This site, on a response regulatory domain-containing protein from Bacteria candidate phyla, poses a mixed chemical problem. It offers a β-strand whose backbone can take hydrogen bonds, flanked by helices and loops where nonpolar side chains lie near charged ones. A binder has to cover the greasy surface without stranding polar groups away from water. All structures here are computed, and the effect of each mutation is inferred from a predicted interface rather than measured.

Target sequence: MRATPLAGVRILLVDDDELVRDSLQEFFVECGAVVVAAASARAGLKAFTQAPPDVLVSDLRMPPGEDGFWLIAAVRALRPEQGGEVPAVAVTGDVIAASQAMAAGFHAVHGKPPRLPDLAALVARLAGVA

Starting binder, 94 residues: DNIFEIKIKFFEFVPQPGKGFIIKLELTVNGVPVYVTFEFDKNGNFTIRLESEEADEEFLKALGKRLAKKIEEAAKKSGQPLPTIALEVMAKLQ

The two are predicted to dock like this:
């Protein structure tokens, strides 16, 4: 019998790397999540405001253009009823950037390359379903 | 005063019940896998747990004491949160 630890959890996934983004989306969907994926911070914010997710999962470095720090700052400026307090996970391989992510408004940081079972468990806890 | 080649292979920050949080790191130290867990509370206290299947217990104790000392020394010089300081210390050792 197959486990769905993210059943019904709405995830907004923001990552500019198509391979990483597609792989994470496929994995989260297999876990039962409803995923909206965005390839840039600006596209992520647009998707966020149209339909606030239960959990935001975002890369920190998305050159060129706005990064995950810009995205989380924009989200945290929203009112709570608009999703301004959404649980948010930063995904990064940069330890120094990771040390800054909590102060920027992320609730957790997951390293790269992602460890998929651990990432799902983290998202489930933040969504309140584990 | 030993010289260690430390590489960070993976890391994760997670919230801890009661408004603290945990930093998990997977390192190699001179090629030997070592797993480090920092636990921070809301009051500015922290603990370090090191685990390895391959490393000597006395080696792990010495490493843990050295890491704790470096973090405490850095905290005296910085107003940043302890978790930020801990990661900066770990990044500098790499």
């Amino acid at each position: 019998m197959r486990a769905t630890p993210l059943a019904g959890v709405r995830i907004l996934l923001v990552d500019d790397d198509e391979l990483v983004r597609d792989s994470l989306q496929e994995f989260f969907v297999e876990c039962g999540a409803v995923v909206v994926a965005a390839a840039s911070a600006r596209a992520g914010l647009k998707a966020f405001t149209q339909a606030p997710p239960d959990v935001l999962v975002s890369d920190l470095r998305m050159p060129p253009g706005e990064d995950g720090f810009w995205l989380i700052a924009a989200v945290r400026a929203l009112r709570p009823e608009q999703g301004g307090e959404v649980p948010a996970v930063a995904v990064t391989g940069d330890v120094i950037a990771a040390s800054q992510a909590m102060a920027a408004g992320f609730h957790a940081v997951h390293g790269k390359p992602p460890r998929l079972p651990d990432l799902a468990a983290l998202v489930a806890r933040l969504a309140g379903v584990a | 005063d030993n010289i260690f080649e430390i590489k960070i292979k993976f890391f994760e920050f997670v919230p801890q019940p009661g408004k603290g949080f945990i930093i998990k790191l997977e390192l190699t130290v001179n090629g030997v896998p070592v797993y480090v867990t920092f636990e921070f509370d809301k009051n500015g206290n922290f603990t370090i747990r090191l685990e390895s299947e391959e490393a000597d217990e006395e080696f792990l104790k010495a490493l843990g004491k050295r890491l704790a000392k470096k973090i405490e020394e850095a905290a005296k010089k910085s107003g940043q949160p302890l978790p930020t300081i801990a990661l900066e210390v770990m990044a500098k050792l790499q």

In the starting model, the binder's first strand pairs with target V109 and G111, while its second helix lies against target V95, I96, A98 and S99. Below, residues numbered 92 or higher are the target's, and the rest are the binder's. Each step is compared with the current lead, the best design so far.

## Step 1: F13A

F13A is predicted to be beneficial and becomes the current lead. On the first strand, phenylalanine rests against target M102 and V109. Alanine gives up that packing but keeps the backbone hydrogen bond to V109. Lost contacts do not explain a gain, though the ring may crowd the paired strands.

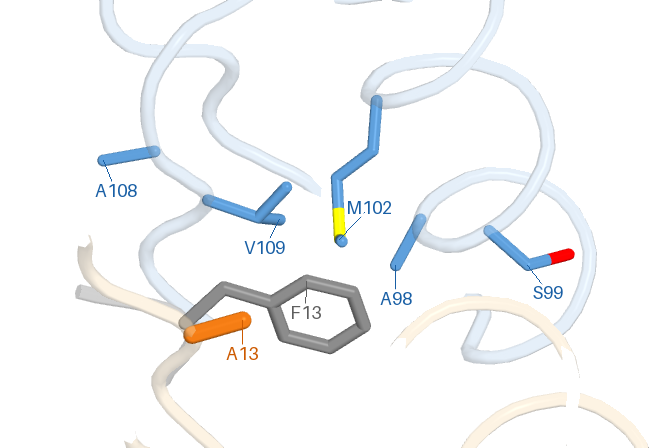
F13A near target M102 and V109, with the old side chain gray, the new one orange and target residues blue. Dashes in these pictures mark polar contacts in a single prediction; some don't hold up in repeat predictions, and the text doesn't count them.

## Step 2: F10K and E26L

With F10K and E26L, the modelled interface deteriorates sharply. F10 lies against target H110, G111 and R115, and E26, on the second strand, forms a salt bridge with R115. Neither replacement holds a steady contact. Trading an acid for a base near arginine is plausibly unfavorable, but the two effects cannot be separated.

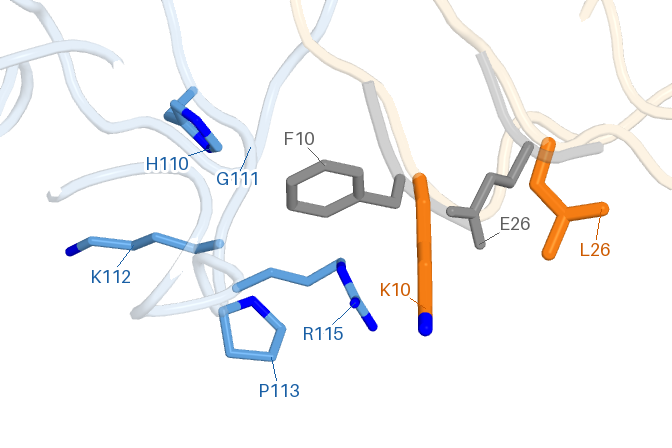
F10K and E26L near target H110, G111 and R115.

## Step 3: P83W and T84Y

P83W with T84Y reduces predicted binding. On the second helix, tryptophan packs against target M102, which proline only grazes, and tyrosine meets S99 as threonine does. Elsewhere, binder P15 loses target A108. Two bulky rings may shift the binder's seating.

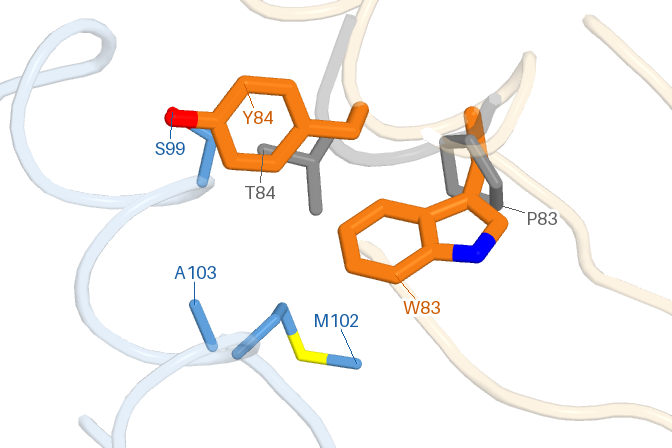
P83W and T84Y beside target S99, M102 and A103.

## Step 4: F10L and F21V

The predicted effect of F10L with F21V is strongly negative. Leucine contacts target G93 and V109 instead of H110, G111 and R115, while valine on the second strand loses the contact F21 makes with M102. Binder F11 and E12 also shed contacts, suggesting a disturbed first strand, though either mutation could be responsible.

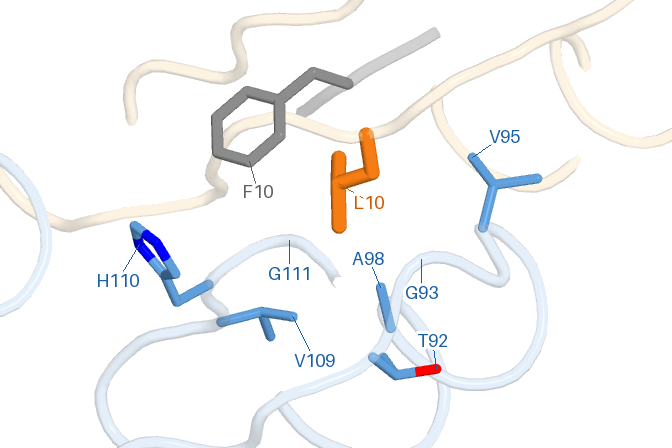
F10L near target G93, V109, H110 and G111.

## Step 5: A13D and P15K

Together, A13D and P15K are predicted to be severely deleterious. In the current lead, A13 bonds to target V109, and P15, further along the strand, touches A108 and hydrogen-bonds through its backbone to R125. The variant cannot be placed reliably. New charges beside nonpolar surface are a possible cause.

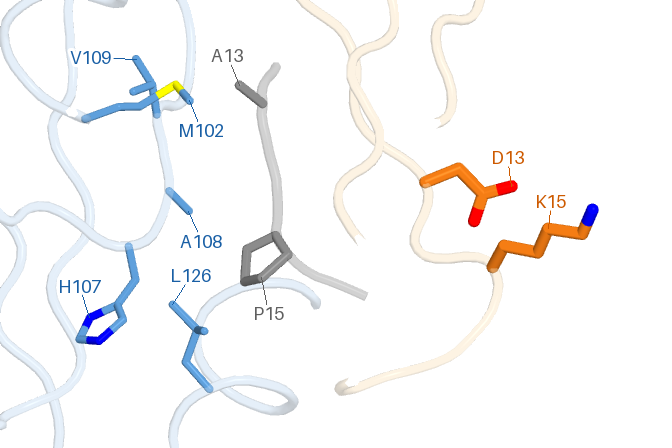
A13D and P15K laid onto the earlier design's pose, near target M102, A108 and V109.

## Step 6: I3P and K61E

Predicted binding improves with I3P and K61E, and both are carried forward. Position 3 is in a loop and position 61 in the first helix. Neither steadily touches the target before or after, so contacts leave the gain unexplained.

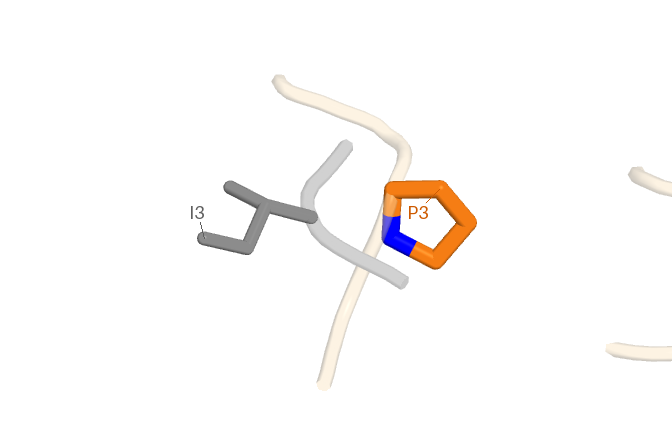
I3P, with no target residue close enough to draw.

## Step 7: F59L and T84I

F59L with T84I has a positive predicted effect, making this the current lead. Position 59, in the first helix, stays clear of the target. T84 only brushes target S99 and M102, whereas isoleucine packs against M102 and A103. A compact hydrocarbon plausibly suits that patch, although F59L may contribute indirectly.

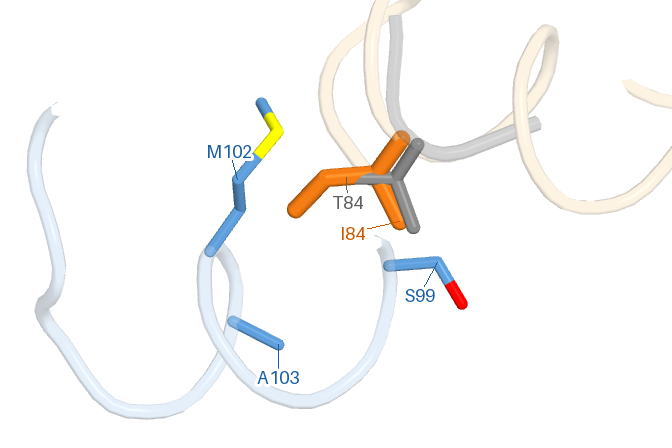
T84I beside target S99, M102 and A103.

## Step 8: N43D

N43D is predicted to be neutral and is not kept. This loop position has no lasting target contact as either amide or acid.

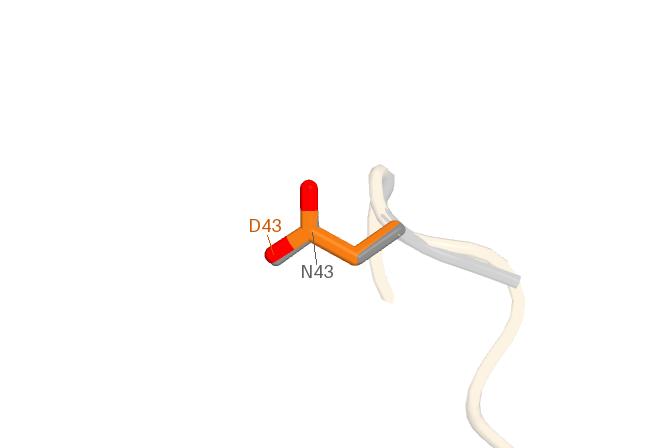
N43D, with no target residue within drawing range.

## Step 9: P15A

The modelled interface deteriorates with P15A. Proline packs against target A108 and L126, and its backbone bonds to R125. Alanine exchanges these for a backbone hydrogen bond with H107. Proline's ring probably both fits the nonpolar patch and constrains the local backbone.

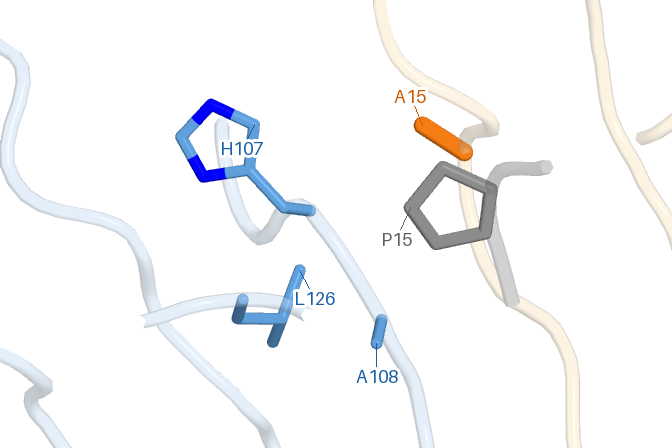
P15A near target H107, A108 and L126.

## Step 10: P15A and E26D

Pairing P15A with E26D reduces predicted binding. The shorter acid keeps the salt bridge to target R115, but A15 again shifts to H107, and binder I84 moves from M102 to S99. Since P15A is unfavorable alone, the aspartate's own effect is unclear.

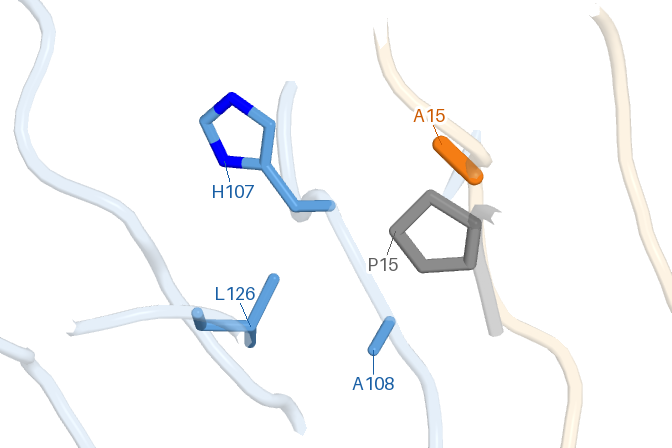
P15A, from the variant with E26D, beside target H107, A108 and L126.

## Step 11: I8M

I8M is predicted to be deleterious. Both side chains reach target V95 from the first strand, but with methionine, binder A91 loses its own contact with V95. Branched isoleucine may organize this hydrophobic cluster better than a flexible chain.

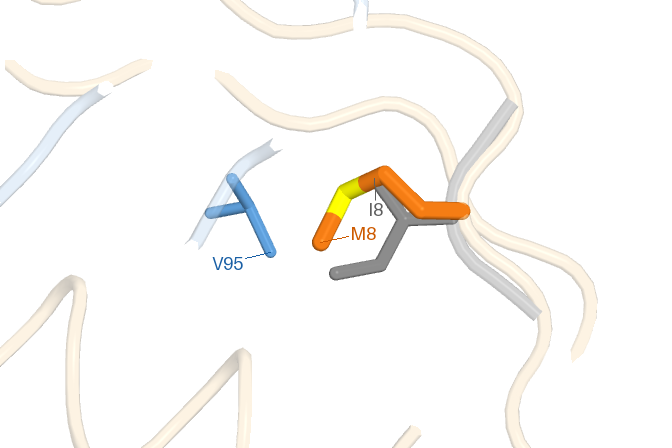
I8M beside target V95.

## Step 12: P15A and I71V

For P15A with I71V, the predicted effect is negative. Position 71, in the first helix, has no steady target contact either way. A15 bonds to and rests against target H107, which apparently does not make up for leaving A108, R125 and L126.

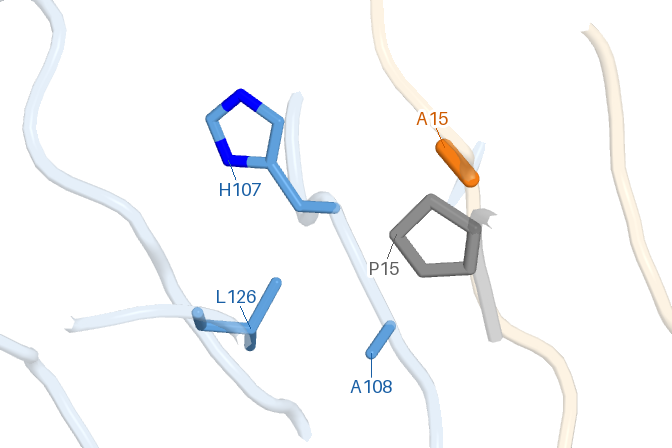
P15A, from the variant with I71V, near target H107, A108 and L126.

## Step 13: P15A and E88D

Predicted binding falls with P15A and E88D. On the second helix, aspartate forms a hydrogen bond to target S99, which glutamate scarcely reaches. Any benefit from it fails to offset the change at position 15, where proline's contacts again give way to the H107 bond.

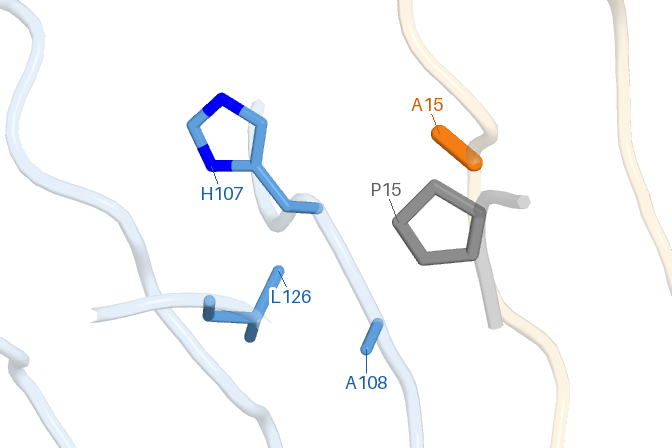
P15A, from the variant with E88D, by target H107, A108 and L126.

## Step 14: P15I and P17Y

P15I and P17Y make the modelled interface deteriorate. Isoleucine, like alanine, turns to target H107 and leaves A108, R125 and L126. Tyrosine, later in the strand, loses P17's faint touch on R125. Hydrophobicity alone seems not to replace proline at position 15, although P17Y clouds the comparison.

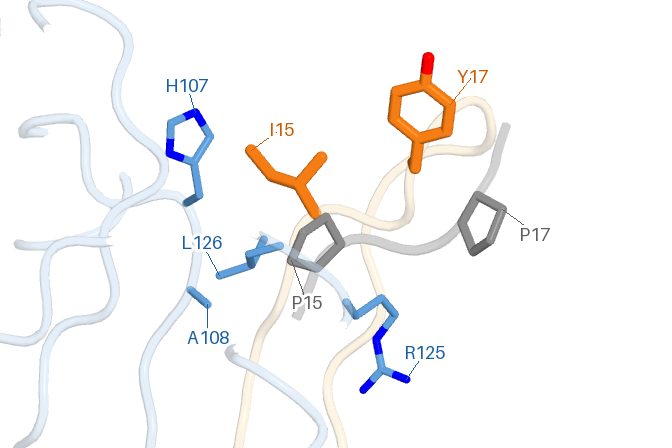
P15I and P17Y near target H107, A108, R125 and L126.

## Step 15: L87Y and A91M

L87Y with A91M greatly reduces predicted binding. In the current lead's second helix, L87 fits against target V95, A98 and S99, and A91 against V95 and I96. With both enlarged, no dependable pose emerges, perhaps because the helices leave too little room.

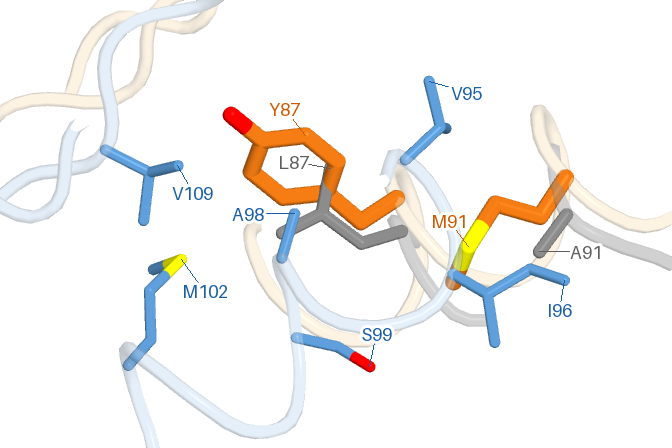
L87Y and A91M near target V95, I96, A98 and S99.

## Step 16: A13E

A13E is predicted to be strongly deleterious. Glutamate keeps the backbone bond to target V109 and adds packing on M102 and V109, while binder F11, P15 and I84 each lose contact elsewhere. Burying a carboxylate here is probably costly. With the phenylalanine and aspartate variants, this suggests a position suited to a small, uncharged residue.

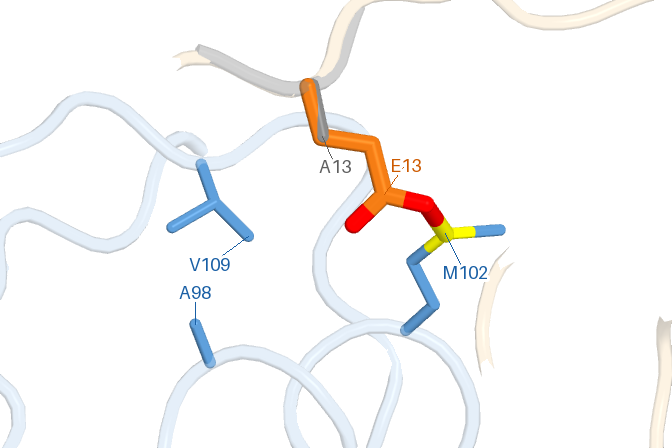
A13E beside target A98, M102 and V109.

## Step 17: F10D

The predicted effect of F10D is large and negative. Aspartate gains a salt bridge to target R115 but loses the ring's packing on H110, G111 and R115. Binder E12 also ends up near the like-charged target D118. As with the lysine and leucine variants, the broad aromatic face appears hard to replace.

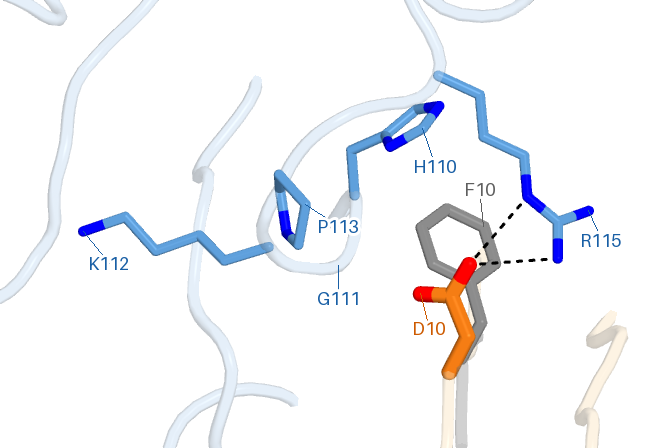
F10D near target H110, G111 and R115.

## What this target wants

The best design is the lead from step 7, carrying I3P, F13A, F59L, K61E and T84I. Its modelled interface is confident and much improved over the start.

Final sequence: DNPFEIKIKFFEAVPQPGKGFIIKLELTVNGVPVYVTFEFDKNGNFTIRLESEEADEELLEALGKRLAKKIEEAAKKSGQPLPIIALEVMAKLQ

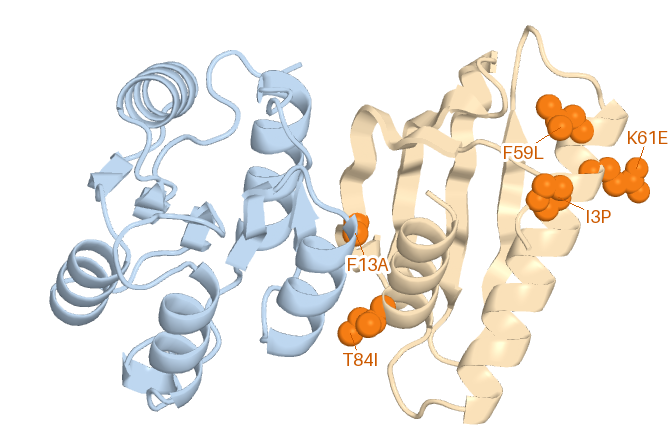
The final complex, with the target pale blue, the binder pale orange and side chains that differ from the start as orange spheres.

The predictions favor a binder strand paired through F11 and A13 with target G111 and V109. Along it, they favor branched I8 against V95, aromatic F10 across H110, G111 and R115, a small uncharged residue at 13, and P15 against A108 and L126. Binder F11 covers the patch around target V95 and A98, E12 bonds to H110, and V14 meets L122, though none of these is varied.

Tested only in paired mutations, the supporting positions are less certain: F21 on target M102, an acid at 26 for R115, and aliphatic I84, L87 and A91 along the target helix from V95 to A103.

The predictions disfavor charge at binder position 13, losing the ring at 10 or the proline at 15, and pairs of bulky replacements on the second helix. A new hydrogen bond or salt bridge is no assurance of better predicted binding when close nonpolar packing is lost with it.